The surface covered by this binder is largely made of loops and is rich in acidic side chains. One stretch of the target presents a phenylalanine among several aspartates and runs into a helix, and a second adds a glutamate, a glutamine and a tyrosine. The target is a DUF2577 domain-containing protein from Bacillaceae, possibly a single domain of it, and its partner is an 89-residue minibinder.

Target sequence: MSRLEGNGASRFIQLMQQHGHNKDIDIIVGTITAAPPDIKLRLPGDNFDLDKDDVIVADKVAQELAEGDAVIVLIANNEQQYYIIDKAVTY

Starting binder: GYVVYAGPENGGPIEILDAEVVPLSRTRMRVRLRYRNAEIGQTLLMMVRYPDPNDPGKRRNSRRVRHRIDSAQPINVVELDIDNLDLPQ

Here is the predicted structure of the unmutated complex.
């Protein structure tokens, strides 16, 4: 209820918990499963592909993506926005 | 409308039989899943795509919602809530 009163430290902690949960950014390597423009992206563990509505691709890499490519992905907005920033190489 | 993606995280035998989506508010929905071939310890992974209220013709995805399976019935049922949405009115 709205009875959560406390000193400044308590309220600050409450705000961090609330905002931290909704503002995290993660980095992961994913796989291109269909090339642009109808791009599809698969992240580890998923049972679905992300598509062009979910992703923004860095301009310099956009014309170089092909099916099977590994890519570095930033995940933002509570897993609701994805940025492909570059291709990835694993050795 | 709504498109529900659901199944086993990291693969597995889980088969989704149906899904029902109930918007609860502009920021929340509930999804009821019926599934079979549950194995205890597996994780059911779900995501819902929904229409973007600010960009007709575009869709947004929910966050991933995970449910660890702790019982195995011939037919399992689970209700999963998703928050932090921006649903159309």
């Amino acid at each position: 209820m709205s009875r959560l009163e406390g000193n400044g430290a308590s309220r600050f902690i409450q705000l961090m918990q609330q905002h931290g949960h909704n503002k995290d950014i993660d980095i992961i390597v994913g796989t291109i499963t269909a090339a642009p423009p109808d791009i599809k992206l698969r992240l580890p563990g998923d049972n679905f592909d992300l598509d062009k509505d979910d992703v923004i691709v860095a301009d310099k890499v956009a014309q170089e993506l092909a099916e099977g490519d590994a890519v570095i992905v930033l995940i933002a907005n509570n897993e609701q926005q994805y940025y492909i920033i570059d291709k990835a190489v694993t050795y | 409308g709504y498109v529900v993606y659901a199944g086993p995280e990291n693969g597995g035998p889980i088969e989704i039989l149906d899904a029902e989506v109930v918007p609860l508010s502009r920021t929340r929905m509930r999804v009821r899943l019926r599934y079979r071939n549950a194995e205890i310890g597996q994780t059911l992974l779900m995501m819902v795509r929904y229409p973007d209220p600010n960009d007709p013709g575009k869709r947004r995805n929910s966050r991933r919602v995970r449910h660890r399976i702790d019982s195995a019935q011939p037919i399992n049922v689970v209700e999963l809530d998703i928050d932090n949405l921006d649903l159309p009115q």

Below, target residues are always labelled as such, and all others belong to the binder. At the start, Tyr5, Met47 and Arg64 gather around target Phe48, while Gly7, Asn10 and Leu45 use their backbones to hydrogen-bond with the same target loop. Arg49 forms salt bridges with target Asp51 and Asp54, and Arg64 with target Asp46 and Glu79.

All structures are computer models, and every effect on binding is predicted from them rather than measured. Each round is compared with the parent, the best design up to that point.

Round 1 makes the substitution N61S in strand 5, and the modelled interaction gets stronger. The asparagine side chain hydrogen-bonds to the backbone of target Glu79, whereas serine bonds to target Asp54 and keeps the main-chain link to target Gln80. A short hydroxyl donor appears to suit the nearby carboxylate, even though Arg63 loses its packing against target Glu79. This variant becomes the parent.

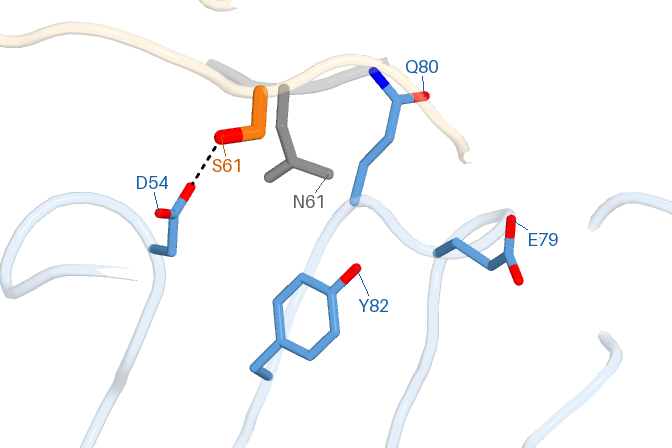
N61S beside target Asp54, Glu79, Gln80 and Tyr82, with the old side chain gray, the new one orange and the target residues blue. Only one of the repeated predictions is pictured each time, with dashes for its possible hydrogen bonds; the text goes by what most predictions agree on, which may be fewer bonds.

Round 2 combines Y5K, R60Q and S62T, giving a much weaker modelled interaction. Lys5, in strand 1, still lies against target Phe48 but offers no aromatic ring. Gln60 has no lasting partner, and Thr62 remains marginal. Elsewhere, Glu9, Arg49 and Lys58 lose contacts. This round alone cannot divide the blame among the substitutions.

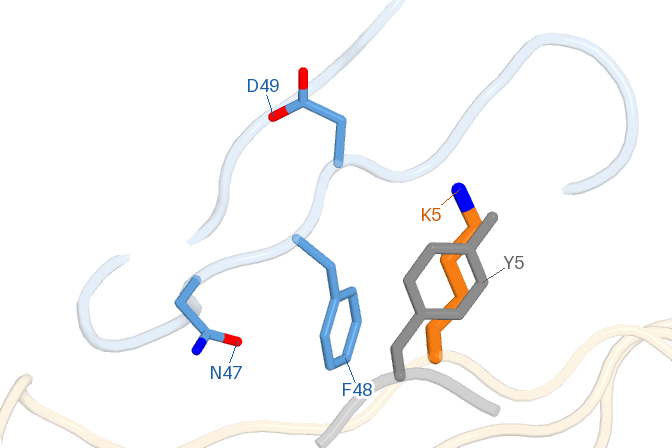
Y5K with target Asn47, Phe48 and Asp49.

In round 3, S62T alone weakens the modelled interaction. Either side chain at this loop position only grazes target Glu79 and Gln80, but neighbouring Ser61 loses its backbone hydrogen bond to target Gln80. The branched threonine may shift the local main chain.

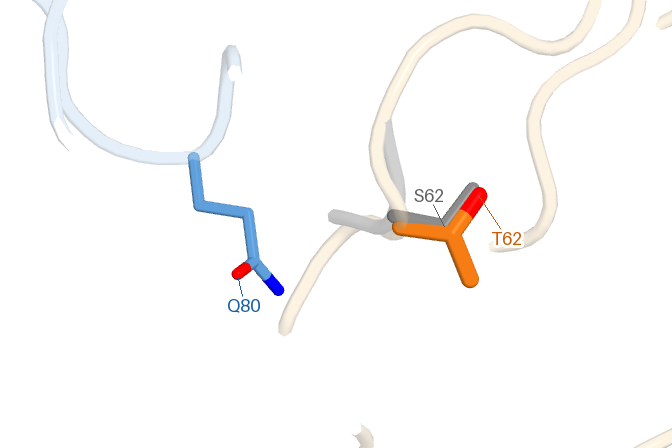
S62T near target Gln80.

With Y5K alone in round 4, the modelled interaction becomes much weaker. Lysine still reaches target Phe48, and Ala6 gains a backbone bond to target Asn47, but Glu9 leaves target Gly45, and Lys58 and Arg59 lose contacts with target Asp53. A flexible, charged chain is probably a poor replacement for a broad ring against phenylalanine.

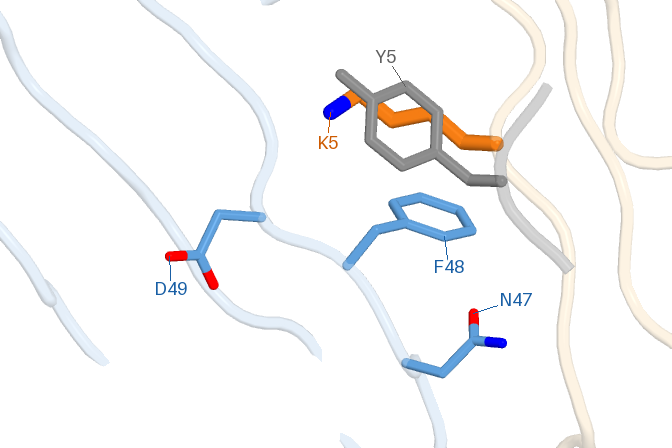
Y5K at the target loop bearing Asn47, Phe48 and Asp49.

Round 5 introduces R60S, S61L and R63S, and the modelled interaction weakens sharply. Leu61 rests on target Asp54 and Tyr82 but cannot donate serine's hydrogen bond to the carboxylate. Ser63 gives up arginine's packing on target Asn78, and Ser60 makes no stable contact. Placing hydrocarbon against an acid may be costly, though that change is not isolated here.

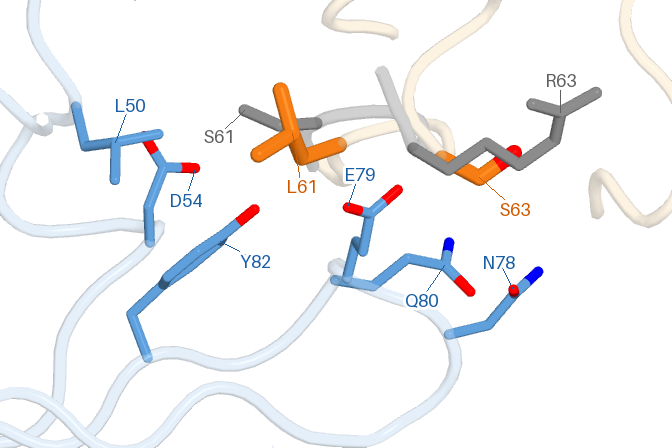
S61L and R63S among target Asp54, Asn78, Glu79, Gln80 and Tyr82.

D55R, in round 6, strengthens the modelled interaction. The loop aspartate has no regular partner, whereas arginine reaches the backbone of target Asp53 with a hydrogen bond. Exchanging a negative charge for a positive one probably also suits this acidic region. Arg55 joins Ser61 in the parent.

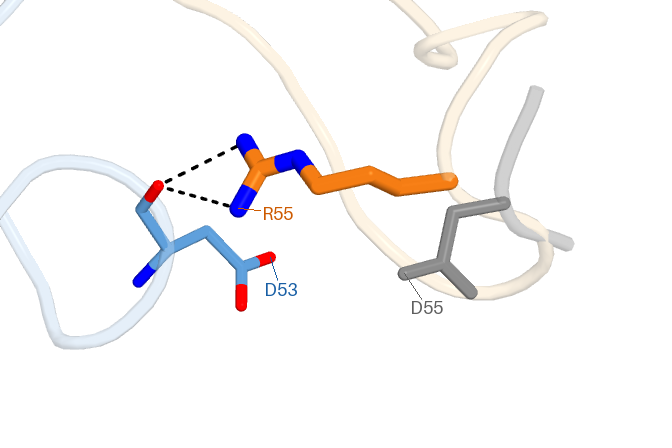
D55R with target Asp53.

Round 7 brings together M29L, R60Q and S62T, and the modelled interaction gets stronger. In strand 5, Arg60 only brushes the target, but Gln60 packs against target Gln80 and hydrogen-bonds to its backbone. Arg63 also regains its packing on target Glu79. Leu29, in strand 3, has no persistent target contact, and Thr62 stays peripheral. Because S62T was unfavorable alone in an earlier parent, its cost may be outweighed or depend on context. All three substitutions are carried forward, with the credit belonging to the set.

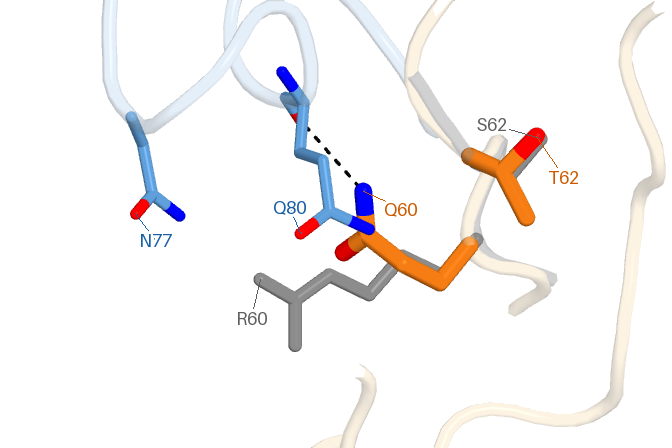
R60Q and S62T near target Asn77 and Gln80.

Round 8 tries R55M, which leaves the modelled interaction much weaker. Methionine is long but uncharged, and its side chain cannot donate the hydrogen bond to the backbone of target Asp53. Lys58 also loses its salt bridge to that residue. Length alone therefore seems insufficient at position 55.

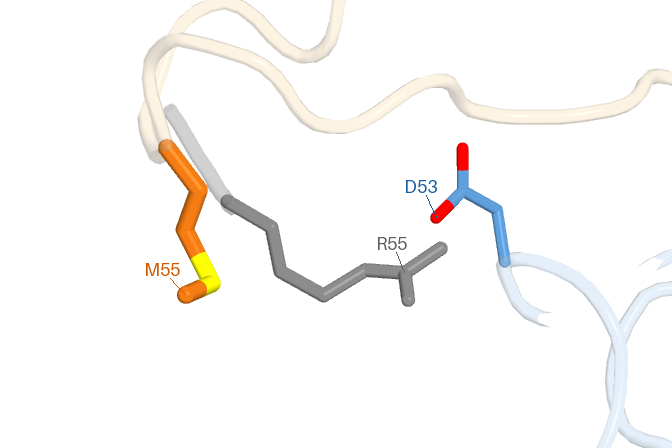
R55M beside target Asp53.

After G7Q in round 9, the modelled interaction is far weaker. Gly7, in strand 1, bonds to target Asn47 through its backbone. Glutamine makes its own hydrogen bonds to target Gly45 and Asn47, but Glu9 and Asn10 lose their hold on target Gly45, and Leu45 loses its backbone bond to target Asn47. The added side chain seems to wedge apart a close backbone fit.

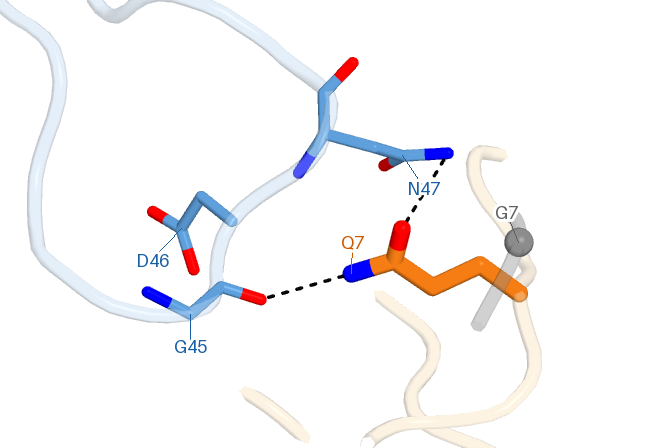
G7Q with target Gly45, Asp46 and Asn47.

Round 10 changes the adjacent residue with A6L, and the modelled interaction weakens. Like alanine, leucine scarcely meets target Asn47. The same Glu9, Asn10 and Leu45 contacts disappear as in round 9, suggesting that extra bulk disturbs this edge without adding useful packing.

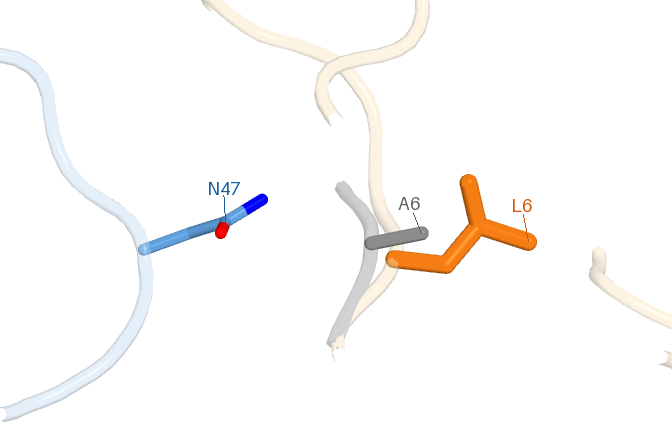
A6L near target Asn47.

The conservative substitution R64K in round 11 yields a weaker modelled interaction. At this loop position, lysine retains the salt bridge to target Asp46 and the packing on target Phe48, but lacks the salt bridge to target Glu79 and the hydrogen bond to target Tyr82. Arginine's broad guanidinium group can serve several partners at once, which a single amino group apparently cannot match here.

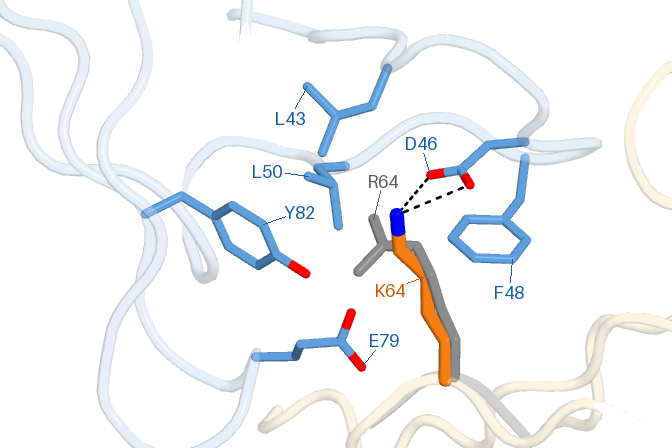
R64K among target Asp46, Phe48, Glu79 and Tyr82.

Round 12 tests A6I, and the modelled interaction again gets weaker. Isoleucine remains at the fringe of target Asn47, while Glu9, Asn10 and Leu45 lose the contacts they lost with leucine. The shared pattern points to size more than to branching.

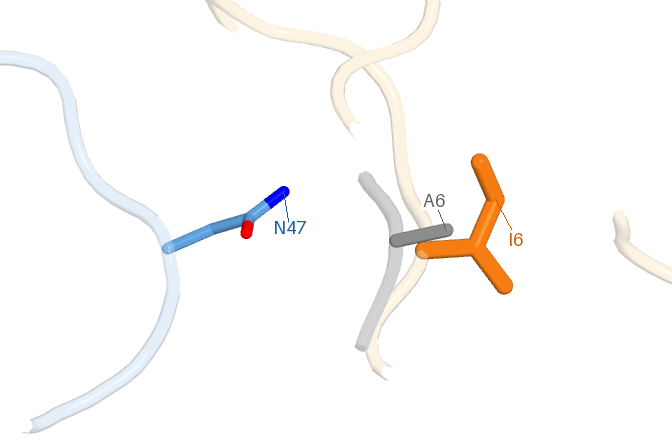
A6I beside target Asn47.

In round 13, R64N greatly weakens the modelled interaction. The variant cannot be placed reliably on the target, so its contacts are unknown. A short, neutral asparagine would be unable to reproduce arginine's salt bridges to target Asp46 and Glu79, which is a plausible cause.

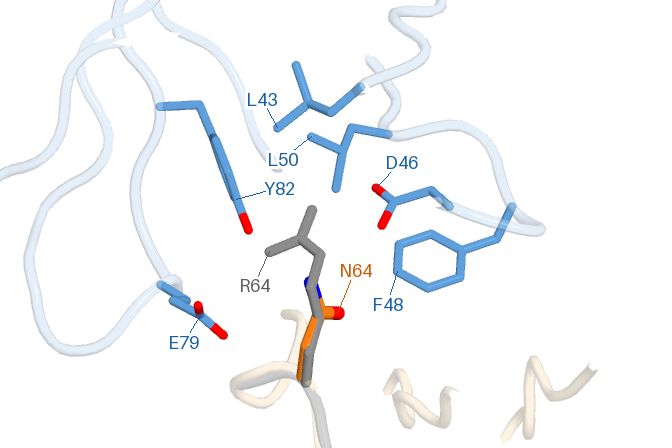
R64N overlaid on the parent's pose, with target Asp46, Phe48, Glu79 and Tyr82.

Round 14 combines Y5E with the reversions R55D and Q60R, and the modelled interaction comes out much weaker. Glu5 sets an acidic side chain against target Phe48, Asp55 loses the bond to target Asp53, and Arg60 only skims target Gln80. New negative charges facing an acidic target probably hurt, as may the loss of the ring, but the effects are not separated.

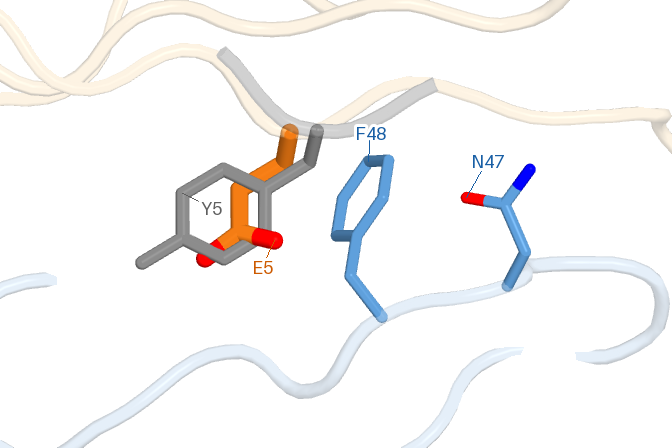
Y5E with target Asn47 and Phe48.

N10L, R63Y and R64L together make the modelled interaction far weaker in round 15. No dependable arrangement of the complex emerges. In the parent, Asn10 pairs backbones with target Gly45, Arg63 lies against target Asn78 and Glu79, and Arg64 bridges target acids. Given the single substitutions at position 64, losing that arginine may be enough to explain the result.

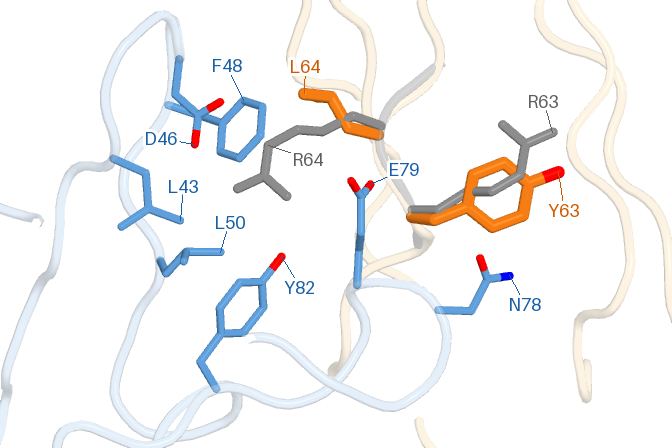
R64L and R63Y overlaid on the parent's pose, near target Asp46, Phe48, Asn78, Glu79 and Tyr82.

Round 16 makes A6Q, with a weaker modelled interaction as the result. Glutamine hardly engages target Asn47, and the Glu9, Asn10 and Leu45 contacts are lost once more. Polar and hydrophobic replacements thus behave alike, supporting the inference that position 6 needs to be small.

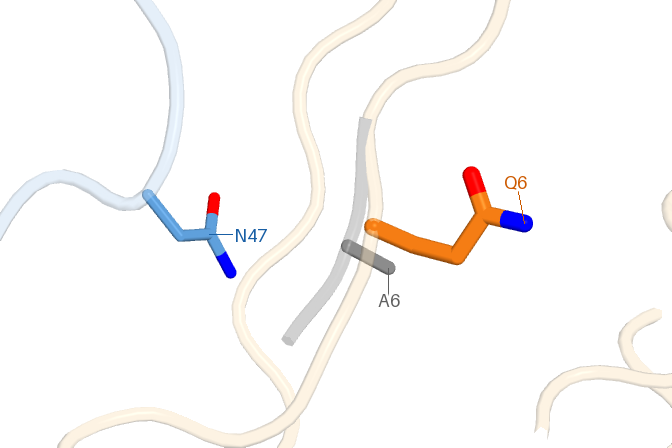
A6Q next to target Asn47.

Round 17 applies E9Q, Q60R and T62S, and the modelled interaction weakens greatly. Gln9 still rests on target Gly45, and Ser62 remains marginal. Arg60 packs against target Gln80 without glutamine's hydrogen bond. Leu45 and Arg63 lose contacts, while Arg66 gains a salt bridge to target Glu79. These mixed changes do not readily explain so large a decline.

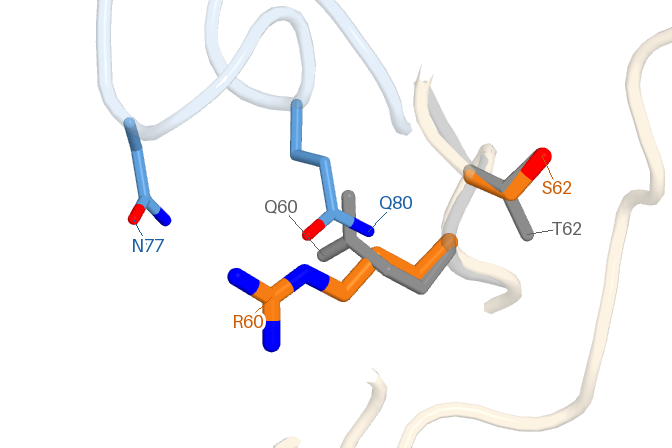
Q60R and T62S with target Asn77 and Gln80.

With Y50F, R55N and S61H in round 18, the modelled interaction is much weaker. Phe50, in strand 4, lacks the hydroxyl that bonds to target Gln80, and Asn55 no longer holds target Asp53. His61 keeps a hydrogen bond to target Asp54 and adds packing there and on target Gln80 and Tyr82. The lost polar contacts may outweigh these additions, although histidine's own effect is unknown.

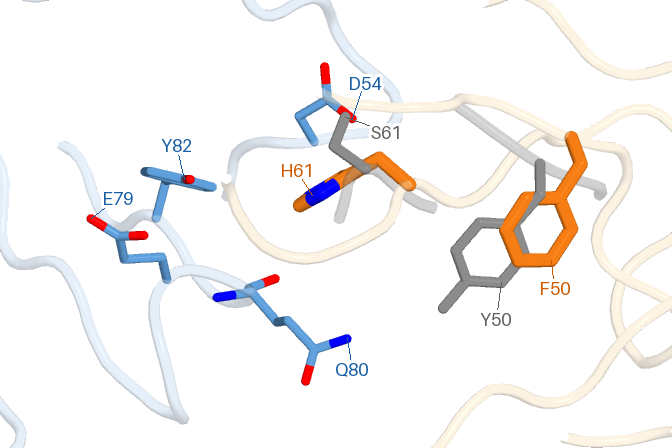
S61H and Y50F among target Asp54, Glu79, Gln80 and Tyr82.

Round 19 tests Q60R alone, and the modelled interaction is essentially unchanged. Here arginine reproduces glutamine's packing and its hydrogen bond to the backbone of target Gln80, although Lys58 loses its salt bridge to target Asp53. Glutamine therefore seems dispensable in this background, and its reversion alone does not account for rounds 14 and 17. The parent is retained.

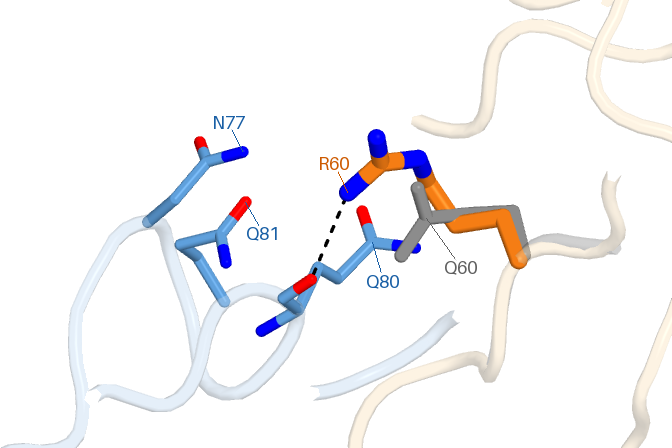
Q60R near target Asn77, Gln80 and Gln81.

The best design overall is the parent established in round 7, carrying M29L, D55R, R60Q, N61S and S62T. Its modelled interaction is much stronger than that of the starting binder, and its interface is predicted with confidence.

Final binder: GYVVYAGPENGGPIEILDAEVVPLSRTRLRVRLRYRNAEIGQTLLMMVRYPDPNRPGKRQSTRRVRHRIDSAQPINVVELDIDNLDLPQ

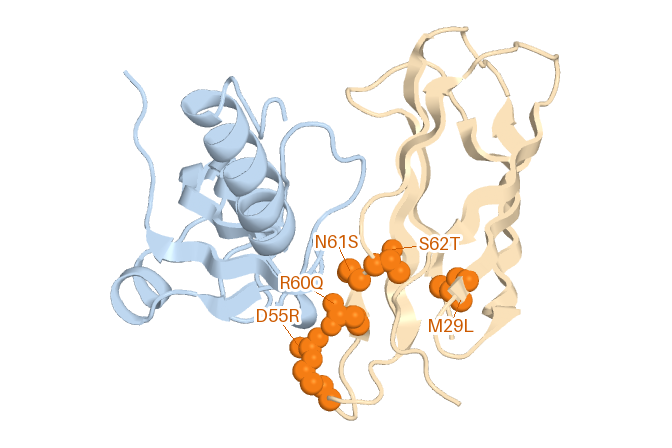
The final complex, with the target pale blue, the binder pale orange and the side chains that differ from the start shown as orange spheres.

Against this target, the predictions favor positive charges and hydrogen-bond donors facing the acidic residues. Arginine is preferred at position 64, where it links target Asp46, Glu79 and Tyr82 and even lysine falls short, and at position 55, where it reaches the backbone of target Asp53. Serine suits position 61, beside target Asp54. Arg49 and Lys58 supply further salt bridges, and Tyr50 bonds to target Gln80, though none of them is varied alone. Position 60 accepts either glutamine or arginine.

Around target Phe48, the predictions favor keeping the aromatic Tyr5 alongside the hydrophobic Leu45 and Met47. They also favor the small Ala6 and Gly7, which appear to let the binder's backbone approach target Gly45 and Asn47. The changes to avoid are charge in place of the ring at position 5, bulk at positions 6 and 7, and removal of the arginines at 55 and 64. A new side-chain contact is expected to be a poor trade if it displaces the backbone hydrogen bonds along that target loop.